# Nanobody substitutions against a recombinase domain protein

The target was a resolvase/invertase-type recombinase catalytic domain-containing protein.

Target sequence: MRQSITALHKGRDWMDRERDLHARFHPDEIRVEMDPLVRLMNDRRYVLDRCLTRIEAAGRVPRVCLYLFAARGIEPAHSCDAARDYALQEGWQISTLQAFTDPFGVTDPLLRPGWSAVRHQIRAGFIDGVVALTHSVISPHVDEYELQLALVEESGGFVALVTPETAGTAS

Starting nanobody, numbered sequentially along the chain: QLQLVESGGGLVQAGGSMRLSCAASRNITLFSVGWHRQAPGKQRELVAKIIPDFITYADSVKGRFTISRDNTKNTVYLQMNSLKVEDTAVYYCAARRWRSDGVYWGQGTQVTVSS

Structure prediction before any mutation:
């Protein structure tokens, strides 16, 4: 039986995870100073780039849906146009269903039917990812947002944002 | 530091049921939590993994085992039904935060299925 360990890889093979650890992270004092949203932006972009590389290698064009957070039951046309334009500018295909929307007021993404439908579409292989305007459309709370990024990666997909989590890291 | 403690193992007859618990020393909402098992002379294998709304099972246990979590108790459960002699192993709980550096392992609990 193995003892509890804090720094080793996991997944199908702990050795593969250990190699990932070795390549990615710097000393604790730098980690303590990093803005959590900057860390999540970097991780989201890593997953996005990895997905795009895999899709390109397969000779495919990425296929996405849009995710929108409607106010008072009104679909936000401006946010929809921005997300659509982003996907088209990237050369991505937009799914036949195009967009999933949740009403204002349901704060936890785990409870949102539109967001749940997005993750289901990714897991089923109908789309490769989702485009949203900002991270706060998914959740303004860092821990909730992190969990959703994890669930999208576990489903095999990516999240793209029209406006990145922080302007300083986008340049 | 996250500590994981497994419990609920023991001796059970084939066809029987058993429930394993993995108690965490702190909140595990952001963690992927899994059960692994290791039979004598074999490599450790994933049995089941849970992230909220996303569950994965090994083919050998689908339909017989159910993983679940109770966030208020920081505990993950493995309900094992229709147990077979080949399910005999030490069962380990493991947890990892998304894209973090480490996997936390429990000490394991023995499950023995007799014919």
């Amino acid at each position: 039986m193995r003892q509890s360990i804090t720094a080793l890889h996991k997944g199908r093979d702990w050795m593969d995870r250990e190699r990932d650890l070795h390549a990615r992270f710097h000393p604790d004092e730098i980690r303590v100073e990093m803005d959590p949203l900057v860390r999540l932006m970097n991780d989201r972009r890593y997953v996005l780039d990895r997905c795009l590389t895999r899709i390109e290698a397969a000779g495919r064009v990425p296929r996405v849906c849009l995710y929108l957070f409607a106010a008072r039951g009104i679909e936000p046309a401006h946010s929809c146009d921005a997300a659509r334009d982003y996907a088209l500018q990237e050369g991505w295909q937009i799914s036949t269903l195009q967009a999933f929307t949740d009403p204002f007021g349901v704060t936890d993404p785990l409870l949102r039917p539109g967001w749940s439908a997005v993750r289901h579409q990714i897991r089923a292989g109908f789309i490769d990812g989702v485009v949203a305007l900002t991270h706060s459309v998914i959740s303004p709370h860092v821990d909730e947002y992190e969990l959703q990024l994890a669930l999208v990666e576990e489903s095999g997909g990516f999240v793209a944002l029209v406006t990145p989590e922080t302007a300083g890291t986008a340049s | 530091q996250l500590q994981l403690v497994e419990s609920g193992g023991g001796l059970v007859q084939a066809g029987g049921s058993m429930r394993l618990s993995c108690a965490a020393s702190r909140n595990i909402t952001l963690f992927s939590v899994g059960w692994h098992r290791q039979a004598p002379g074999k490599q450790r294998e994933l049995v089941a993994k849970i992230i909220p709304d996303f569950i994965t099972y090994a083919d050998s246990v689908k339909g017989r085992f159910t993983i679940s979590r109770d966030n208020t108790k920081n505990t993950v459960y493995l309900q094992m039904n229709s147990l077979k002699v080949e399910d005999t192993a030490v069962y380990y709980c493991a947890a990892r935060r998304w894209r973090s550096d480490g996997v936390y392992w429990g000490q394991g609990t023995q499950v023995t299925v007799s014919s």

All structures and binding effects described here were computed, not measured.

## p.Asp53Met and p.Phe54Tyr

The first candidate combined p.Asp53Met and p.Phe54Tyr in the binder's CDR2 loop, and the predicted effect was strongly negative. Asp53 had formed a salt bridge with target Arg119, while Phe54 lay against target Arg123, Glu154 and Ser155. The candidate could not be placed reliably. Losing the charge pair may have contributed, but the substitutions were not separated. The starting design remained the template.

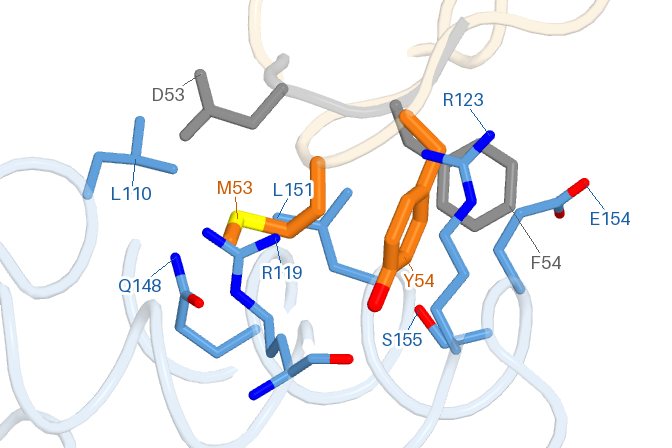
Substitutions p.Asp53Met and p.Phe54Tyr overlaid on the earlier pose, with old side chains gray, new ones orange, and target residues including Arg119 and Arg123 blue. Throughout, dashed lines are the polar contacts of just the one model drawn; the description keeps to bonds found in a majority of the models.

## p.Ser32Thr and p.Ile51Leu

Pairing p.Ser32Thr in CDR1 with p.Ile51Leu in CDR2 had a large positive predicted effect. Thr32 met target Trp14, where serine had lacked a steady partner. Ile51 had touched target Leu151 and Glu154; in a shifted pose, Leu51 sat against target Leu147, Ala150 and Leu151. That nonpolar helical patch plausibly suited leucine, although either substitution could have driven the gain. Both were carried forward as the new template.

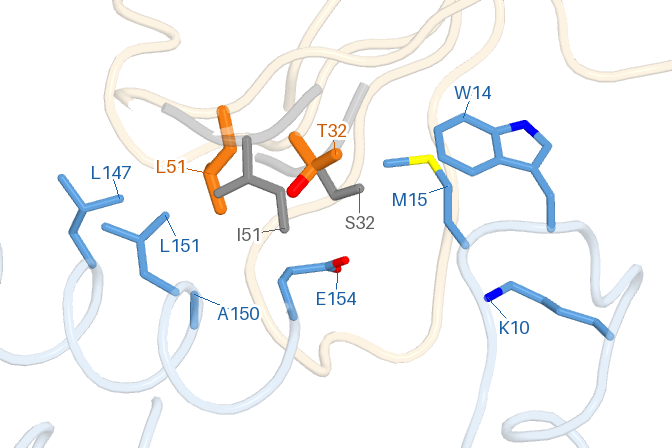
Substitutions p.Ser32Thr and p.Ile51Leu with target Trp14, Leu147, Ala150 and Leu151.

## p.Leu51Val

For p.Leu51Val, the predicted effect was sharply negative. Leucine had spanned target Leu147, Ala150 and Leu151, whereas the valine candidate had no dependable pose. Valine is shorter and branches nearer the backbone, so it may have lacked the necessary reach.

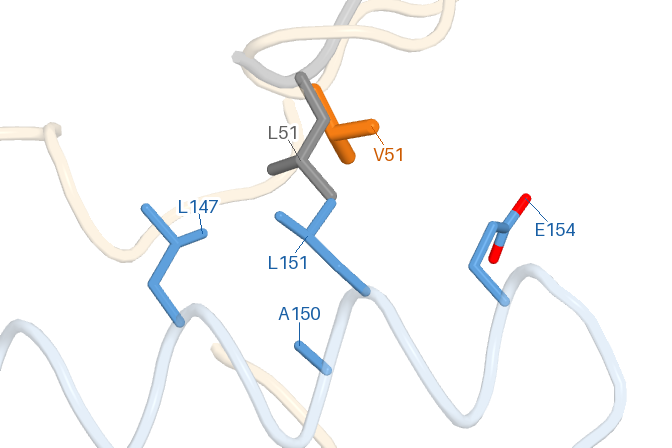
Substitution p.Leu51Val beside target Leu147, Ala150 and Leu151.

## p.Arg99Trp

In CDR3, p.Arg99Trp produced a large negative predicted effect. Arg99 had formed salt bridges with target Glu18 and Glu153 and rested against target Asp43 and Tyr46, although it also lay near the like charge of target Arg50. No credible pose emerged with tryptophan, whose rigid rings may have been difficult to accommodate.

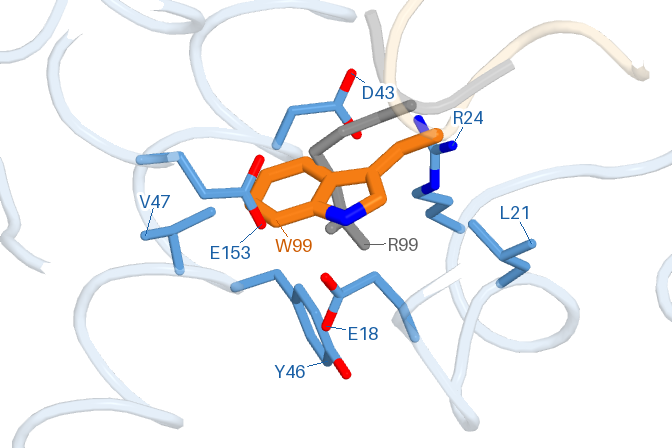
Substitution p.Arg99Trp overlaid on the earlier pose, near target Asp43, Tyr46 and Glu153.

## p.Arg99Leu

At the same position, p.Arg99Leu was predicted to be about neutral. Leucine kept the contact with target Asp43 but gave up the salt bridges, and binder Trp98 shifted its packing from target Glu146 to Glu153. Relief from repulsion by target Arg50 may have offset the losses. The template retained arginine.

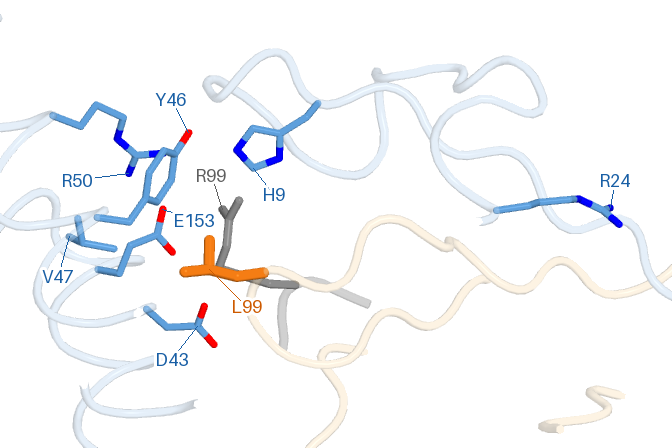
Substitution p.Arg99Leu with target Asp43, Arg50 and Glu153.

## p.Asp53Ala and p.Arg97Glu

Together, p.Asp53Ala in CDR2 and p.Arg97Glu in CDR3 had a strongly negative predicted effect. Asp53 had paired with target Arg119, and Arg97 with target Asp143 and Glu146, despite lying near target Arg39. Removing one charge and reversing the other probably undid those attractions, though there was no reliable pose to inspect.

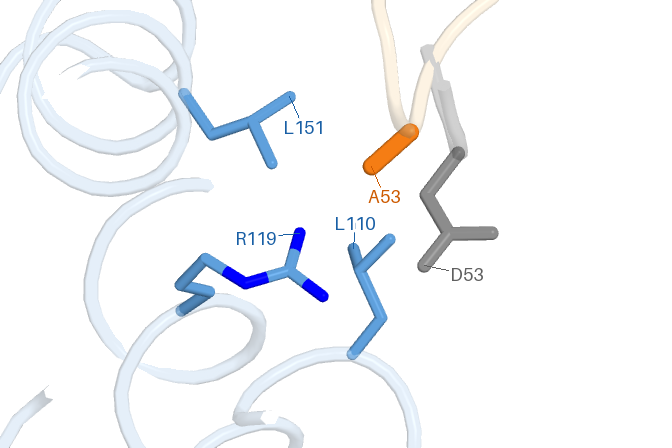
Substitution p.Asp53Ala overlaid on the earlier pose, beside target Leu110, Arg119 and Leu151.

## p.Arg99Ile

The predicted effect of p.Arg99Ile was heavily negative. Arginine's contacts around target Asp43 and Glu153 gave way to an uncertain placement. Because leucine had been tolerated, charge loss alone seemed an unlikely cause; isoleucine's branch next to the backbone may have fitted this loop poorly.

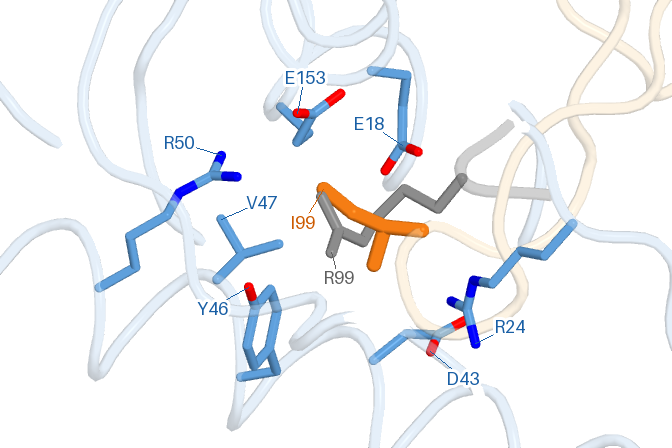
Substitution p.Arg99Ile among target Asp43, Tyr46, Arg50 and Glu153.

## p.Trp98Tyr and p.Val103Asn

A candidate carrying p.Trp98Tyr and p.Val103Asn in CDR3 had a negative predicted effect. Tyrosine preserved tryptophan's packing against target Leu40, Asp43, Glu146, Leu149 and Ala150, but touched target Glu153 without the former hydrogen bond. Asn103 lost valine's faint contact with target Met15, and binder Leu51 slipped off target Leu147. The missing hydrogen bond was therefore only one possible cause.

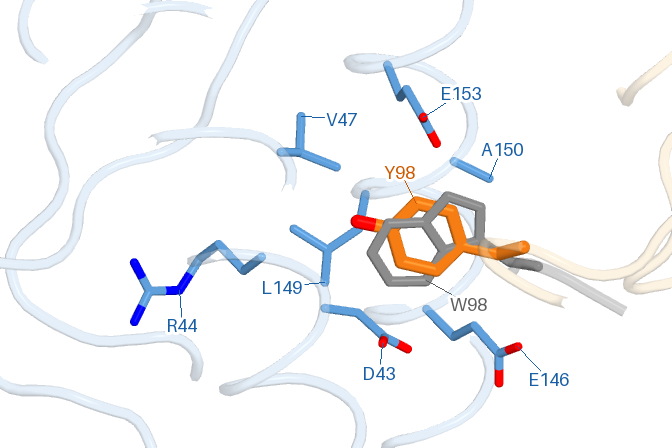
Substitution p.Trp98Tyr with target Asp43, Leu149, Ala150 and Glu153.

## p.Trp98Phe and p.Arg99Phe

Introducing p.Trp98Phe and p.Arg99Phe gave a large negative predicted effect. Both original side chains had made polar interactions with target Glu153, a hydrogen bond and a salt bridge that phenylalanine cannot supply. Those losses, or an awkward ring at position 99, might explain why no convincing pose appeared.

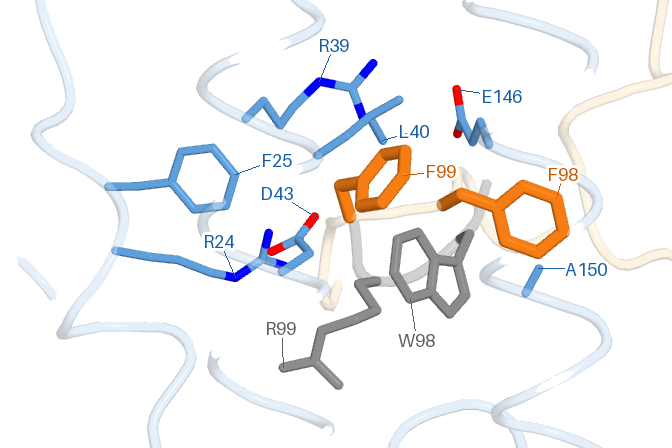
Substitutions p.Trp98Phe and p.Arg99Phe overlaid on the earlier pose, near target Leu40, Asp43 and Ala150.

## p.Asp101Trp and p.Val103Lys

Further along CDR3, p.Asp101Trp with p.Val103Lys came out negative in the prediction. Asp101 had grazed target Lys10 and Phe25, and Val103 had brushed target Met15. After the pose shifted, Trp101 only skimmed target Glu18 and Lys103 had no consistent partner. Such marginal contacts did not explain the decline.

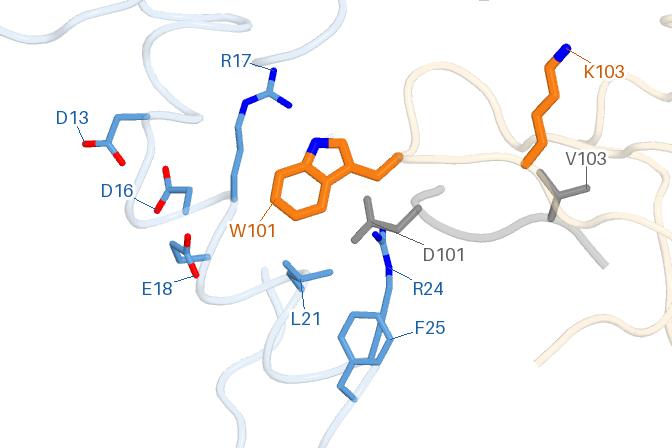
Substitutions p.Asp101Trp and p.Val103Lys with target Glu18, Leu21 and Phe25.

## p.Trp98Asn and p.Gly102Tyr

With p.Trp98Asn and p.Gly102Tyr, the predicted effect was strongly negative. The binder's placement became uncertain. Small, polar asparagine probably could not replace tryptophan against target Leu40, Leu149 and Ala150. Gly102 had made no lasting target contact, but replacing it could also have restricted CDR3's shape.

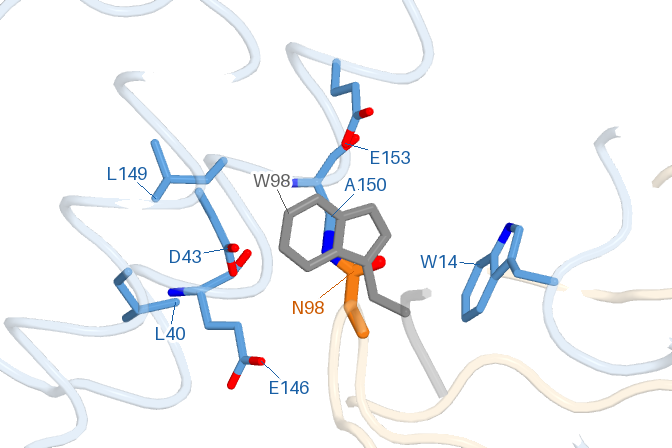
Substitution p.Trp98Asn beside target Leu40, Leu149, Ala150 and Glu153.

## p.Arg99Tyr

The substitution p.Arg99Tyr had a sharply negative predicted effect. Where arginine had bridged to target Glu18 and Glu153, tyrosine yielded no trustworthy pose. Alongside the tryptophan, isoleucine and leucine results, this suggested a preference for flexible side chains without a ring or an early branch.

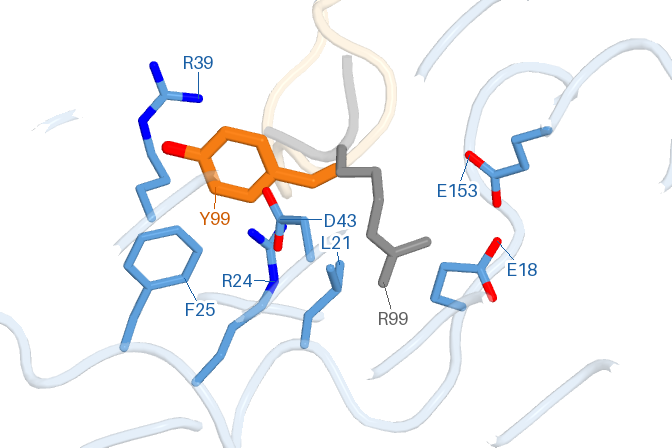
Substitution p.Arg99Tyr overlaid on the earlier pose, with target Glu18, Asp43 and Glu153.

## p.Phe54Lys and p.Arg99Trp

Combining p.Phe54Lys with p.Arg99Trp led to a large negative predicted effect. No pose was well defined. Lysine put a positive charge where phenylalanine had leaned on target Arg123 and Glu154, possibly repelling the arginine. However, p.Arg99Trp had already fared badly alone, so lysine's contribution remained unknown.

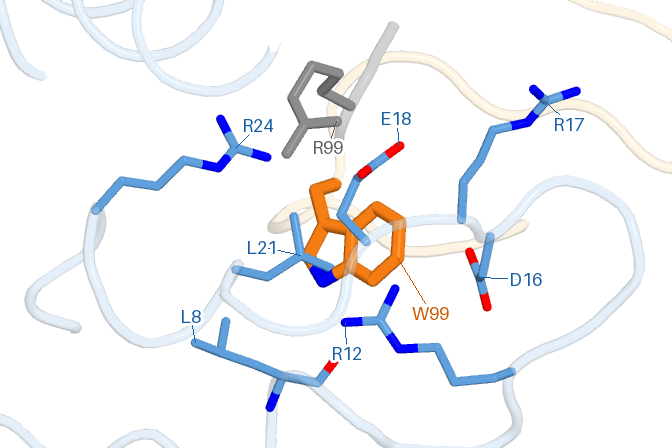
Substitution p.Arg99Trp overlaid on the earlier pose, near target Glu18, Leu21 and Arg24.

## p.Pro52Ala

Back in CDR2, p.Pro52Ala had a strongly positive predicted effect. Proline had contacted only target Leu147, whereas alanine nestled among target Leu110, Leu147 and Leu151. Binder Leu30 also reached target Leu147 as the pose shifted. Removing proline's ring may have let the loop settle into this hydrophobic patch. That apparently outweighed losing Arg97's salt bridge to target Asp143 and the packing of Arg97 and Trp98 against target Glu146. This candidate became the template.

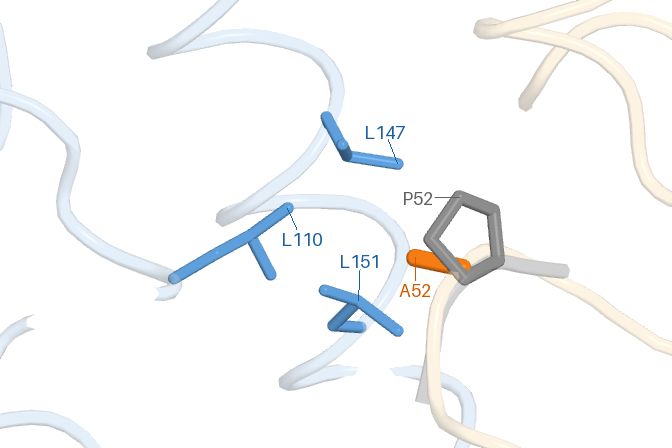
Substitution p.Pro52Ala with target Leu110, Leu147 and Leu151.

## p.Asp53Ala

On the new template, p.Asp53Ala alone had a negative predicted effect. The salt bridge to target Arg119 disappeared, alanine found no steady partner, and binder Ala52 left target Leu110. Binder Thr32, His36 and Lys49 gained contacts with target Trp14 in the altered pose, but these apparently did not compensate.

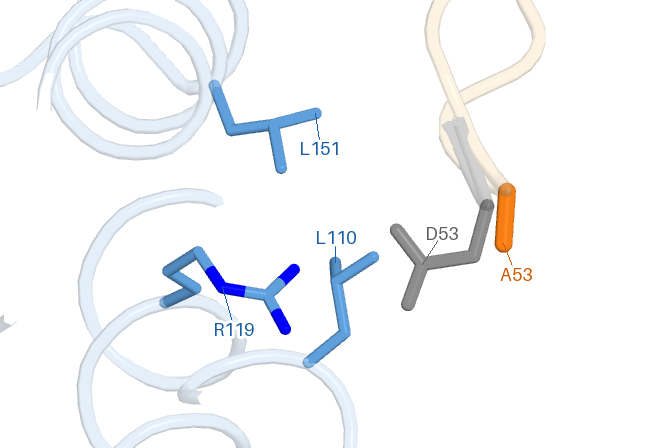
Substitution p.Asp53Ala beside target Leu110, Arg119 and Leu151.

## p.Arg96Tyr

The CDR3 substitution p.Arg96Tyr was essentially neutral in the prediction. Arginine had lacked a stable target contact, while tyrosine lay against target Trp14 and Arg17 and hydrogen-bonded to target Glu154. The pose moved, and the contacts did not explain why these additions brought no benefit. The template was unchanged.

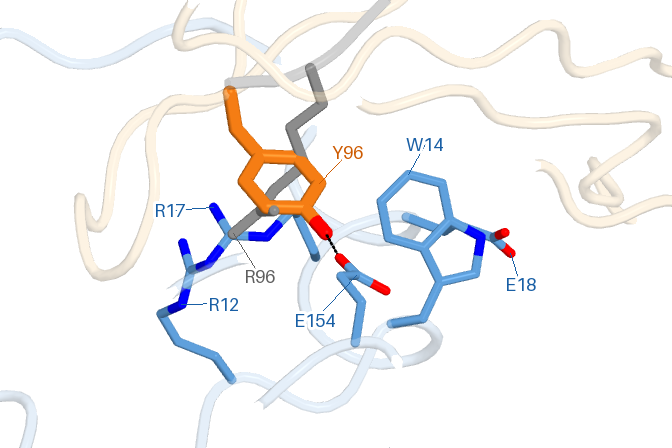
Substitution p.Arg96Tyr with target Trp14, Arg17 and Glu154.

## p.Phe31Tyr and p.Asp101Glu

For p.Phe31Tyr in CDR1 and p.Asp101Glu in CDR3, the joint predicted effect was roughly neutral. Neither ring at position 31 engaged the target steadily. The longer glutamate made fuller contact with target Leu21, and binder Arg97 regained its bridge to target Asp143, without evident advantage. Neither substitution was kept.

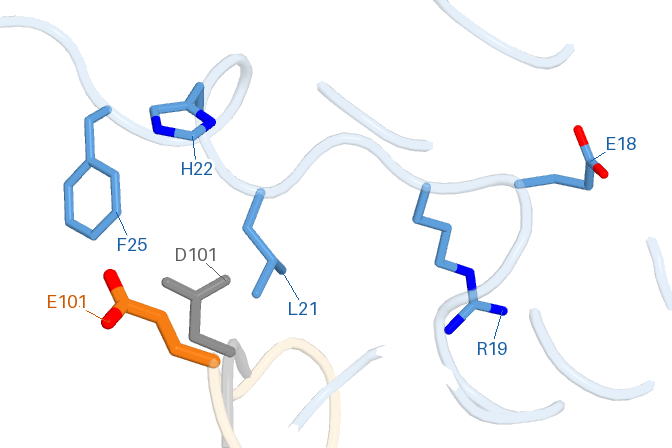
Substitution p.Asp101Glu near target Leu21, His22 and Phe25.

## p.Thr29Val and p.Ser100Ala

Making p.Thr29Val in CDR1 and p.Ser100Ala in CDR3 left predicted binding about the same. Valine, like threonine, only brushed target Leu147, while alanine lost serine's glancing contact with target Arg24. Both hydroxyl groups seemed dispensable, and the template stayed as it was.

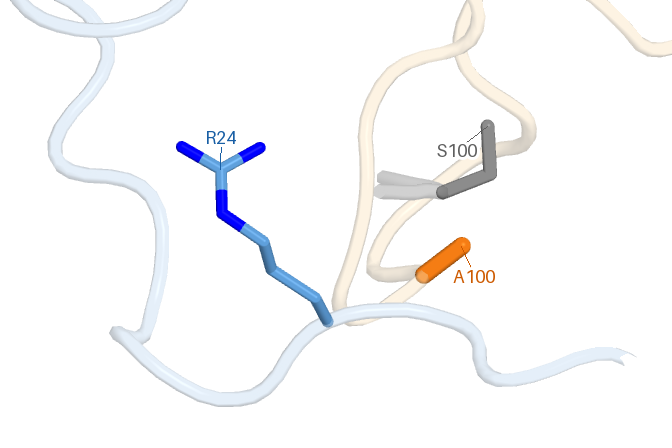
Substitution p.Ser100Ala beside target Arg24.

## The design with p.Ser32Thr, p.Ile51Leu and p.Pro52Ala

The best candidate overall carried p.Ser32Thr, p.Ile51Leu and p.Pro52Ala. Their combined predicted effect relative to the start was strongly positive, and the interface was modelled with confidence.

Final sequence: QLQLVESGGGLVQAGGSMRLSCAASRNITLFTVGWHRQAPGKQRELVAKILADFITYADSVKGRFTISRDNTKNTVYLQMNSLKVEDTAVYYCAARRWRSDGVYWGQGTQVTVSS

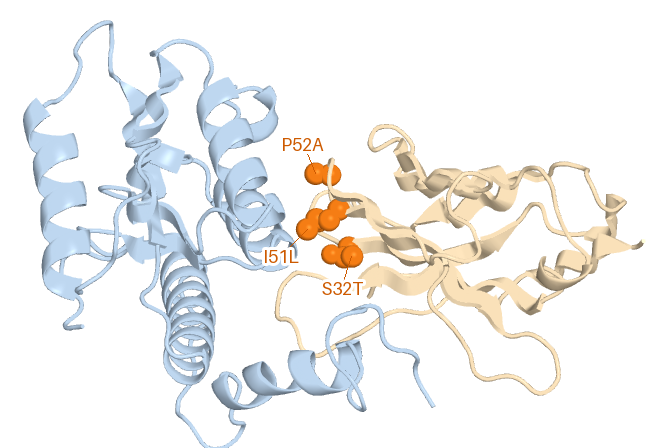
The whole final complex, with the target pale blue, the binder pale orange and side chains differing from the start as orange spheres.

## What this target wants from a binder

The predictions favored close nonpolar packing on target Leu110, Leu147, Ala150 and Leu151, supplied by binder leucines at 30 and 51 and a small alanine at 52. Nearby, binder Phe54 and the backbone of Ile55 engaged target Arg123, while framework His36 and Leu46 covered target Ile5.

They also favored complementary charges: binder Asp53 opposite target Arg119, binder Lys49 opposite target Glu154, and binder Arg97 opposite target Glu146. Of these, only Asp53 was tested alone. In CDR3, Trp98 offered both a broad packing surface and a hydrogen bond to target Glu153, and position 99 accepted arginine or leucine.

The changes to avoid, according to the predictions, were shortening position 51 to valine, removing the acid at 53, and placing an aromatic residue or isoleucine at 99. Every replacement of Trp98 also fared worse, though always alongside another substitution. Added contacts at binder positions 96 and 101 brought no predicted gain.